An exposed patch of protein poses a double problem for a binder. Its nonpolar side chains offer something to bury, but the amides, carboxylates and backbone groups among them give up water cheaply only if they find new hydrogen-bond partners. Here the patch belongs to an isochorismatase family protein from Enterobacteriaceae, and the binder is a nanobody of 115 residues. All structures and outcomes are computed, and none has been tested in the laboratory.

Target: MANKVNWSITPSRSLLLVHDMQNFFLNPLPELLRNTLLTNCAQLLAWARGQSIPVVYTGQKGSMNAKERGLLYDFWGVGMDADPVHTAITPLLSPQPGEPVLKKWRYSAFFSSELANIFSDQQRDQIIICGVYAQIGILTTALDAYSRDIEVFLVRDAIADFSQAAHQRM

Starting nanobody: QVQLQESGGGLVQAGGSLRLSCAASGSISSLGMVTWYRQAPGKQREWVATMLQGGSTLYASSVEGRFTLSRDNAKNTVYLQMNSLKPEDTAVYYCNLYYNGREYWGQGTQVTVSS

Backbone model:
Amino acid sequence: MANKVNWSITPSRSLLLVHDMQNFFLNPLPELLRNTLLTNCAQLLAWARGQSIPVVYTGQKGSMNAKERGLLYDFWGVGMDADPVHTAITPLLSPQPGEPVLKKWRYSAFFSSELANIFSDQQRDQIIICGVYAQIGILTTALDAYSRDIEVFLVRDAIADFSQAAHQRM
Amino acid sequence: QVQLQESGGGLVQAGGSLRLSCAASGSISSLGMVTWYRQAPGKQREWVATMLQGGSTLYASSVEGRFTLSRDNAKNTVYLQMNSLKPEDTAVYYCNLYYNGREYWGQGTQVTVSS
Repeated sequence: MANKVNWSITPSRSLLLVHDMQNFFLNPLPELLRNTLLTNCAQLLAWARGQSIPVVYTGQKGSMNAKERGLLYDFWGVGMDADPVHTAITPLLSPQPGEPVLKKWRYSAFFSSELANIFSDQQRDQIIICGVYAQIGILTTALDAYSRDIEVFLVRDAIADFSQAAHQRM
Repeated sequence: QVQLQESGGGLVQAGGSLRLSCAASGSISSLGMVTWYRQAPGKQREWVATMLQGGSTLYASSVEGRFTLSRDNAKNTVYLQMNSLKPEDTAVYYCNLYYNGREYWGQGTQVTVSS
């Protein structure tokens, strides 16, 4: 069982990360799974806002060139285009004023972003993560947070994996 | 229209246990996100524990390891099992349901832990 059902969260120490909830990543998910994921993320978001927990979003930039994507280009090719329909964070989870949207360049949300500074500036050392995909971006972000002495809380019902995405037909 | 009914509060000695229930009724097809809050006299309302619709649970650090959420989907009821109770757990406990973008509140149930 590695799963501990009891999470020890202190709202005044916490930050909610809404990870890569962009239409590009959500559209391949089976409809039932996608709707369940969105419902759970929306509930978590409402809870966090009610606790005055800072909310930070990440999103990948569309149309990254090879330099911007680095090794991701070698594994996944060009990735998401810049079409706002694809790059947009799903409207159900729209950011509010004061909730930054950080550009994500690699698997870890900390890489080349303001995320670490936000934790330091707001004196927070617990991260609650929801969004997509569990492998690999969320896992990498969680390990990076842990190495920075940030306690990590993964909300399983508000996370989906790329293995759950619908297969593209060729 | 959704209604919440809390039950299970009472007087208990320190170290004892209680189980609170939050039962939802009315126009509800499935239990949404259920949150327990508590408010002690002279203090602000404090978050205690939350169960998401998918079953994931989150606990405040003050109750972690002592309180456990569970649910019965057939009865649209969430339970808060409170073990190893301390006098500082004394409060009115409120159930909150977040369902289809709306919040619903129970009336509260008093928990008193004597030393």

Residues are numbered sequentially along each chain, not by an antibody convention. Each mutant is made from, and compared with, the incumbent, the best design so far. The first incumbent is the starting nanobody, which cannot be placed on the target with confidence.

## Mutant 1: G32A, G55P, Y59D

The binder's G32 lies in CDR1, and G55 and Y59 in CDR2; none has a known partner. The three mutations leave the nanobody a weaker predicted binder, still without a reliable position. Alanine and proline restrict backbones that glycine leaves free, and aspartate replaces a ring with a charge, but these effects cannot be separated.

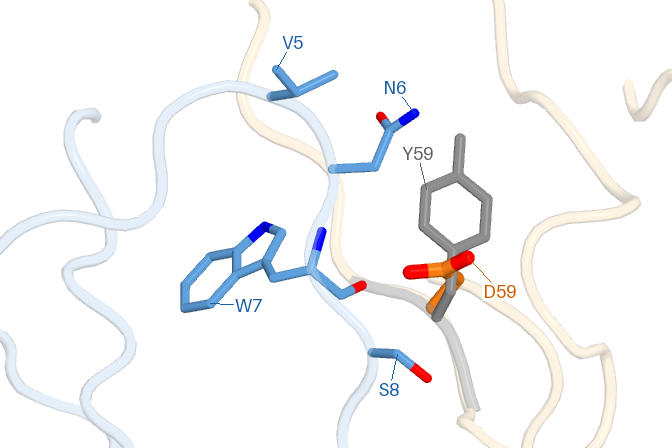
Y59D beside target V5, N6, W7 and S8, with the old side chain gray, the new one orange and the target's residues blue. Dashes in these pictures mark polar contacts in a single prediction; the description keeps to bonds found in a majority of the models.

## Mutant 2: M33N, T50S, G54D

These mutations make CDR1 and CDR2 more polar, at residues whose contacts are undefined. Carrying them, the nanobody is predicted to bind worse than the incumbent. Its placement stays uncertain, so a greater cost of shedding water is only a possible explanation.

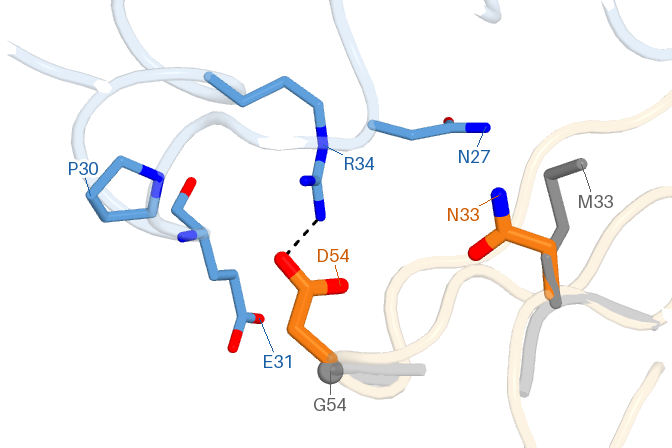
M33N and G54D near target N27, P30, E31 and R34, with the old binder laid onto the new pose.

## Mutant 3: L58N

A CDR2 leucine with no assigned partner becomes an amide of similar size. Predicted binding deteriorates, and no dependable pose emerges. Since the mutation stands alone, it suggests that nonpolar character is useful at this position.

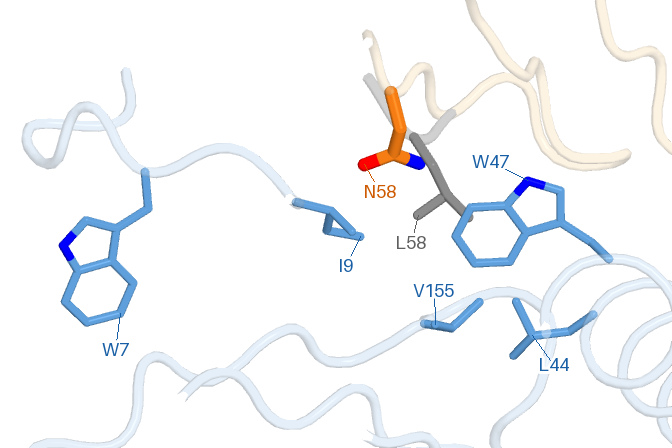
L58N with target W7, I9, L44, W47 and V155.

## Mutant 4: Q53R, L58G, Y59G

CDR2 gains a positive charge and loses two large side chains, none of the old residues having established contacts. The result is a weaker predicted binder, again with no settled orientation. Removing the leucine may hurt as it does in mutant 3, though either companion mutation could contribute.

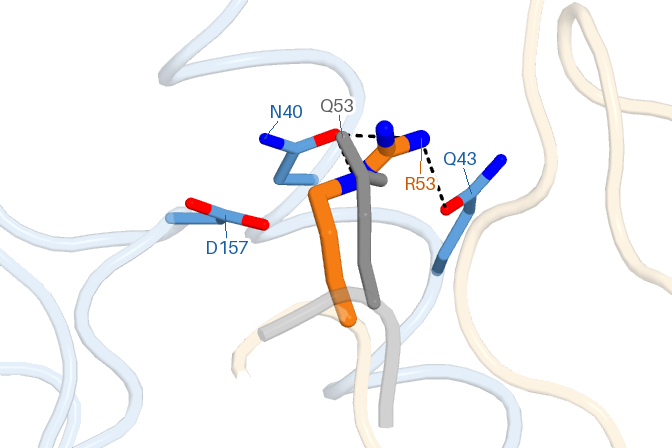
Q53R near target N40, Q43 and D157, with the old binder laid onto the new pose.

## Mutant 5: G54E, Y59R, Y98I

Opposite charges enter CDR2, and a CDR3 tyrosine becomes a branched aliphatic residue. What the originals touch is unknown. This mutant is expected to bind less well than the incumbent. It has no trustworthy interface from which to tell whether the added charges or the lost rings matter more.

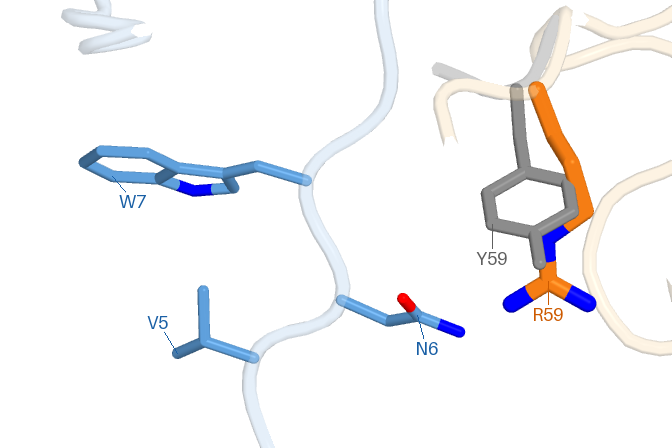
Y59R beside target V5, N6 and W7.

## Mutant 6: G32Y, S56N, Y98V

CDR1 gains a ring, CDR3 loses one, and a CDR2 serine becomes an amide, all at positions without defined partners. Computed binding falls below the incumbent's. The pose remains unresolved, and no single mutation can be blamed.

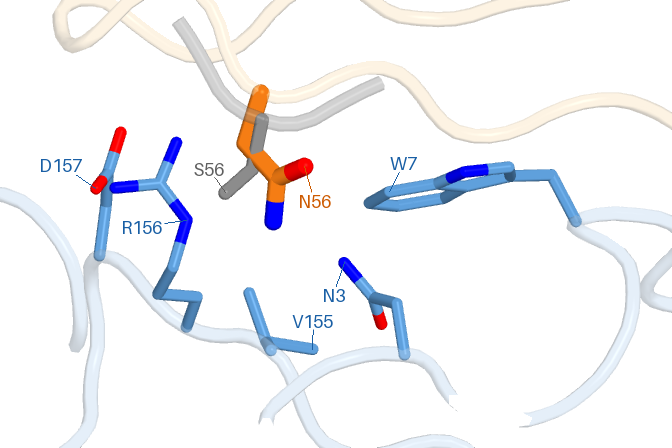
S56N with target N3, W7, V155, R156 and D157.

## Mutant 7: Y59M

The CDR2 tyrosine, its contacts unknown, gives way to a flexible thioether. Y59M leaves the nanobody about as good a predicted binder as before, and the incumbent stays. Placement is still doubtful, but the tyrosine hydroxyl appears dispensable in this background.

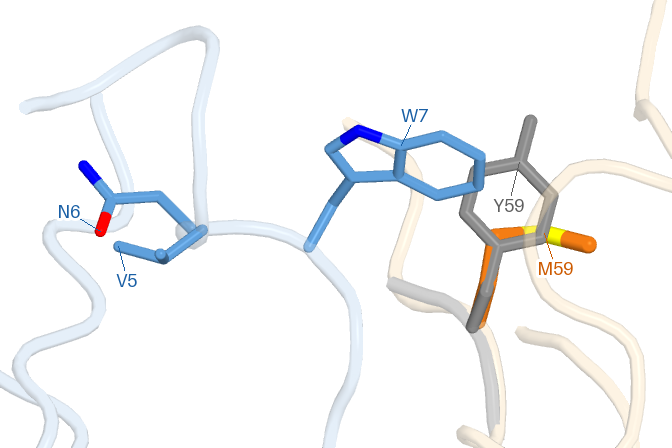
Y59M beside target V5, N6 and W7.

## Mutant 8: L52M

Another CDR2 residue without a known partner becomes methionine, this time a leucine. The mutant is predicted to bind worse than the incumbent, and its pose is no clearer. Both side chains are nonpolar, so leucine's branched shape or lower flexibility may be what counts.

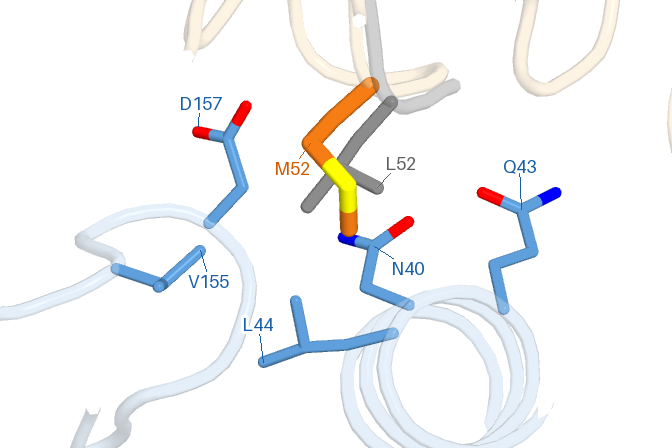
L52M among target N40, Q43, L44, V155 and D157.

## Mutant 9: G32Y

The CDR1 mutation from mutant 6 now appears alone, replacing a glycine with no assigned contacts. Modelled binding declines, and the nanobody still lacks a convincing position. The loop may need glycine's freedom or have little room for a side chain, which would also fit the result with G32A in mutant 1.

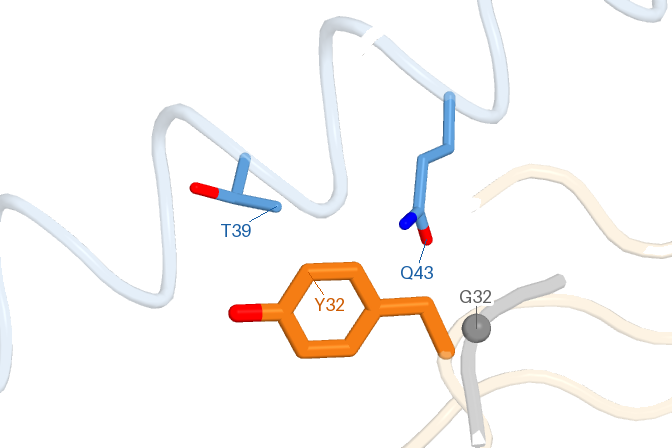
G32Y near target T39 and Q43.

## Mutant 10: S56G

This mutation strips the side chain from a CDR2 serine whose partners are undetermined. It gives a weaker predicted binder, with no reliable contacts to inspect. A lost hydroxyl or a looser loop could each account for the result.

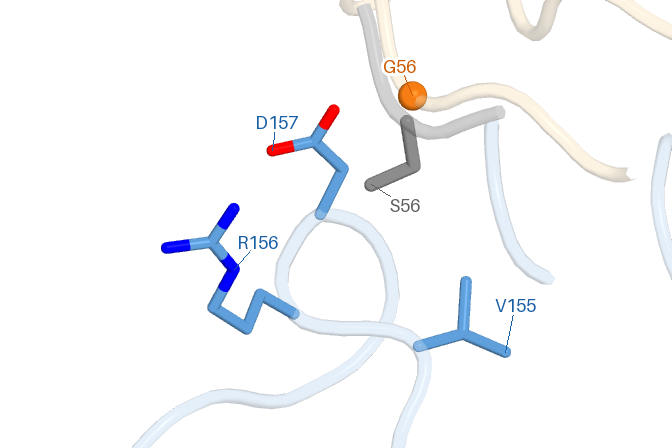
S56G beside target V155, R156 and D157.

## Mutant 11: M33V, T57N, Y98S

Side chains in CDR1 and CDR3 shrink, and a CDR2 threonine becomes asparagine; none of the originals has a defined contact. With these mutations the nanobody is expected to bind worse than the incumbent. Less surface for packing is a plausible cause, but the pose is too uncertain to confirm it.

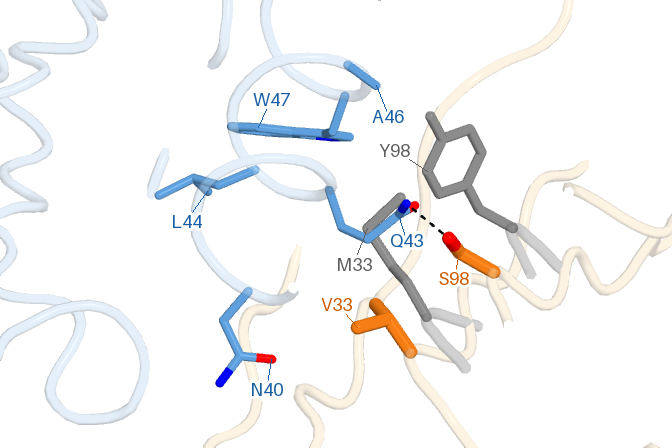
M33V and Y98S with target N40, Q43, L44, A46 and W47.

## Mutant 12: E103D

A CDR3 glutamate with no known partner is shortened by one methylene and keeps its charge. Predicted binding improves greatly, and this mutant becomes the incumbent. The nanobody now takes a defined position, yet D103 makes no persistent contact with the target, so its contacts do not explain the gain. An indirect effect on the conformation of CDR3 is one possibility.

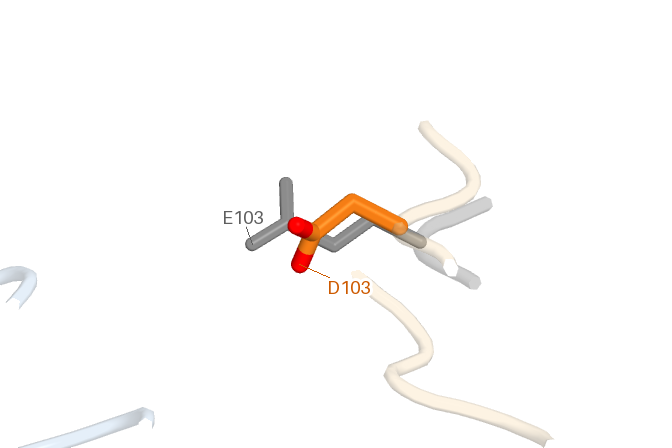
E103D, with no target residue close enough to be drawn.

## Mutant 13: M33N, G54S, Y59D

In the new incumbent, the binder's M33 rests against target Q43 and W47 on a helix, and the backbone of G54 hydrogen-bonds to target N40. The binder's Y59 lies against target N6 and shares a backbone-to-backbone hydrogen bond with target I9.

The three mutations leave the nanobody a far weaker predicted binder, and the defined pose is lost. Asparagine and aspartate are probably poor substitutes for large packing side chains, and serine may disturb the loop at the glycine, but the individual costs are unknown.

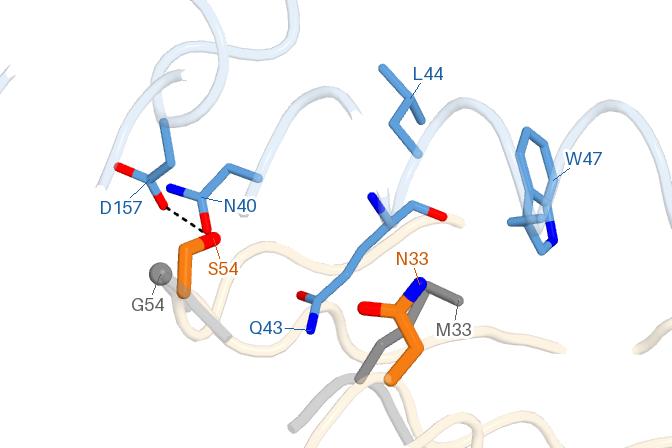
M33N and G54S with target N40, Q43, L44, W47 and D157.

## Mutant 14: T50V

The binder's T50, in CDR2, both packs against and hydrogen-bonds to target W47. Valine has nearly the same shape, with a methyl in place of the hydroxyl. Carrying T50V, the nanobody is predicted to bind far worse than the incumbent.

V50 keeps the packing but cannot form the hydrogen bond. In this setting, the likely cost is that a polar group on the target's tryptophan loses its partner with nothing gained in return.

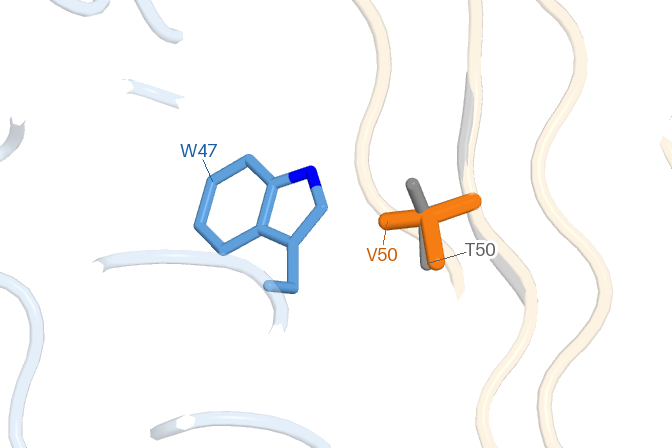
T50V against target W47.

## Mutant 15: Y59W

The binder's Y59, which touches target N6 and pairs its backbone with target I9, receives a larger ring. Predicted binding improves, and the mutant becomes the incumbent, carrying E103D and Y59W.

W59 retains the backbone hydrogen bond to I9 but no longer shows the packing on N6, so the contacts do not account for the improvement. The indole may help hold this stretch of backbone in register with the target.

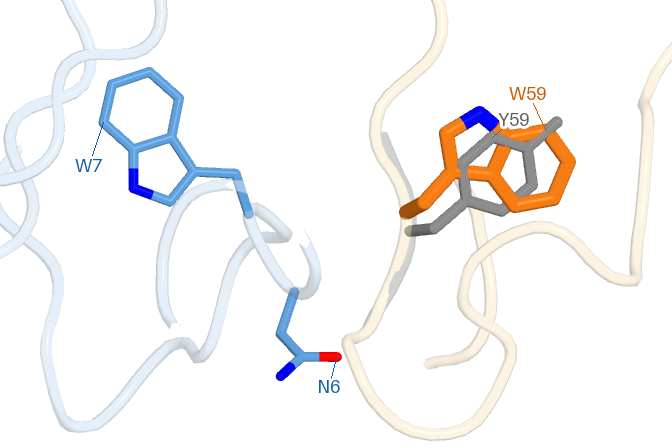
Y59W beside target N6 and W7.

## Mutant 16: T50V, L58W, Y99Q

The binder's T50 still hydrogen-bonds to and packs against target W47, while L58 touches target I9 and W47. Y99, in CDR3, has no lasting contact. Together the mutations make a stronger predicted binder, and all three are carried forward.

W58 keeps the leucine's partners and also reaches target W7, L44 and V155. V50 again packs without the hydrogen bond, Q99 stays clear of the target, and the binder's S56 loses a hydrogen bond to the backbone of target D157.

Broader nonpolar burial by W58 is the most plausible source of the gain, consistent with the decline on L58N, although no mutant isolates it. T50V is costly alone in an earlier background, so here its penalty may be either outweighed or eased by the other changes.

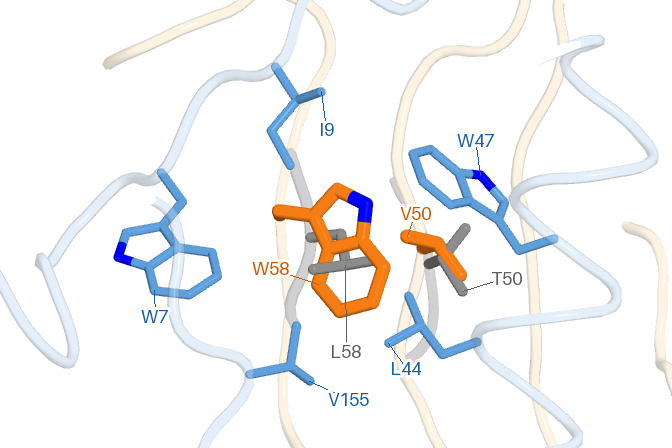
L58W and T50V with target W7, I9, L44, W47 and V155.

## What the target asks of a binder

Mutant 16 is the best design overall. It differs from the start by T50V, L58W, Y59W, Y99Q and E103D, has a confidently modelled interface, and is predicted to bind far better.

Final nanobody: QVQLQESGGGLVQAGGSLRLSCAASGSISSLGMVTWYRQAPGKQREWVAVMLQGGSTWWASSVEGRFTLSRDNAKNTVYLQMNSLKPEDTAVYYCNLYQNGRDYWGQGTQVTVSS

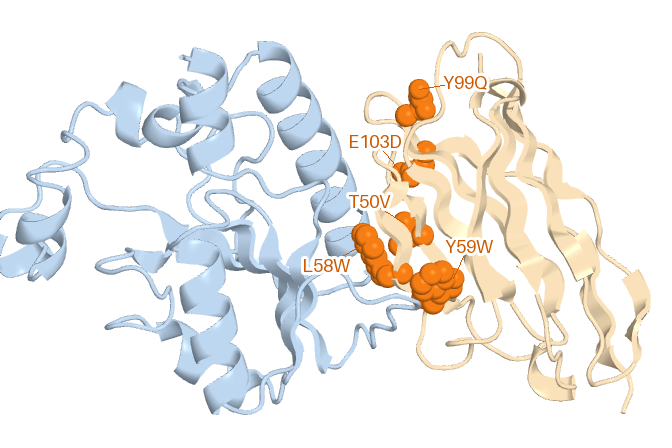
The whole final complex, with the target pale blue, the binder pale orange and the side chains that differ from the start as orange spheres.

The predictions favor an interface led by CDR2, with a large nonpolar side chain at binder position 58 covering target W7, I9, L44, W47 and V155. Next to it they favor tryptophan at 59, which in the final complex packs on target N6 and W7 and pairs its backbone with W7 and I9. The binder's M33, V50 and framework W47 also pack against target W47, while L52 and Y98 lie against target Q43.

Polar contacts surround this core. The binder's Q53 hydrogen-bonds to target Q43, the backbone of G54 to N40, and G55 and S56 to D157. From the framework, Y37 bonds to target Q51 and E64 to target S8.

The predictions also favor aspartate at binder position 103, although it makes no steady contact, and keeping G32, L52 and S56, where the single substitutions tried in the starting design all fare worse. They argue against a small polar residue at 58 and, less certainly because the mutations come in groups, against shrinking M33 or Y98 or placing a charge at 54 or 59. At 50, valine is accepted only in the company of W58 and Q99; without them, the predictions favor keeping threonine's hydrogen bond to target W47.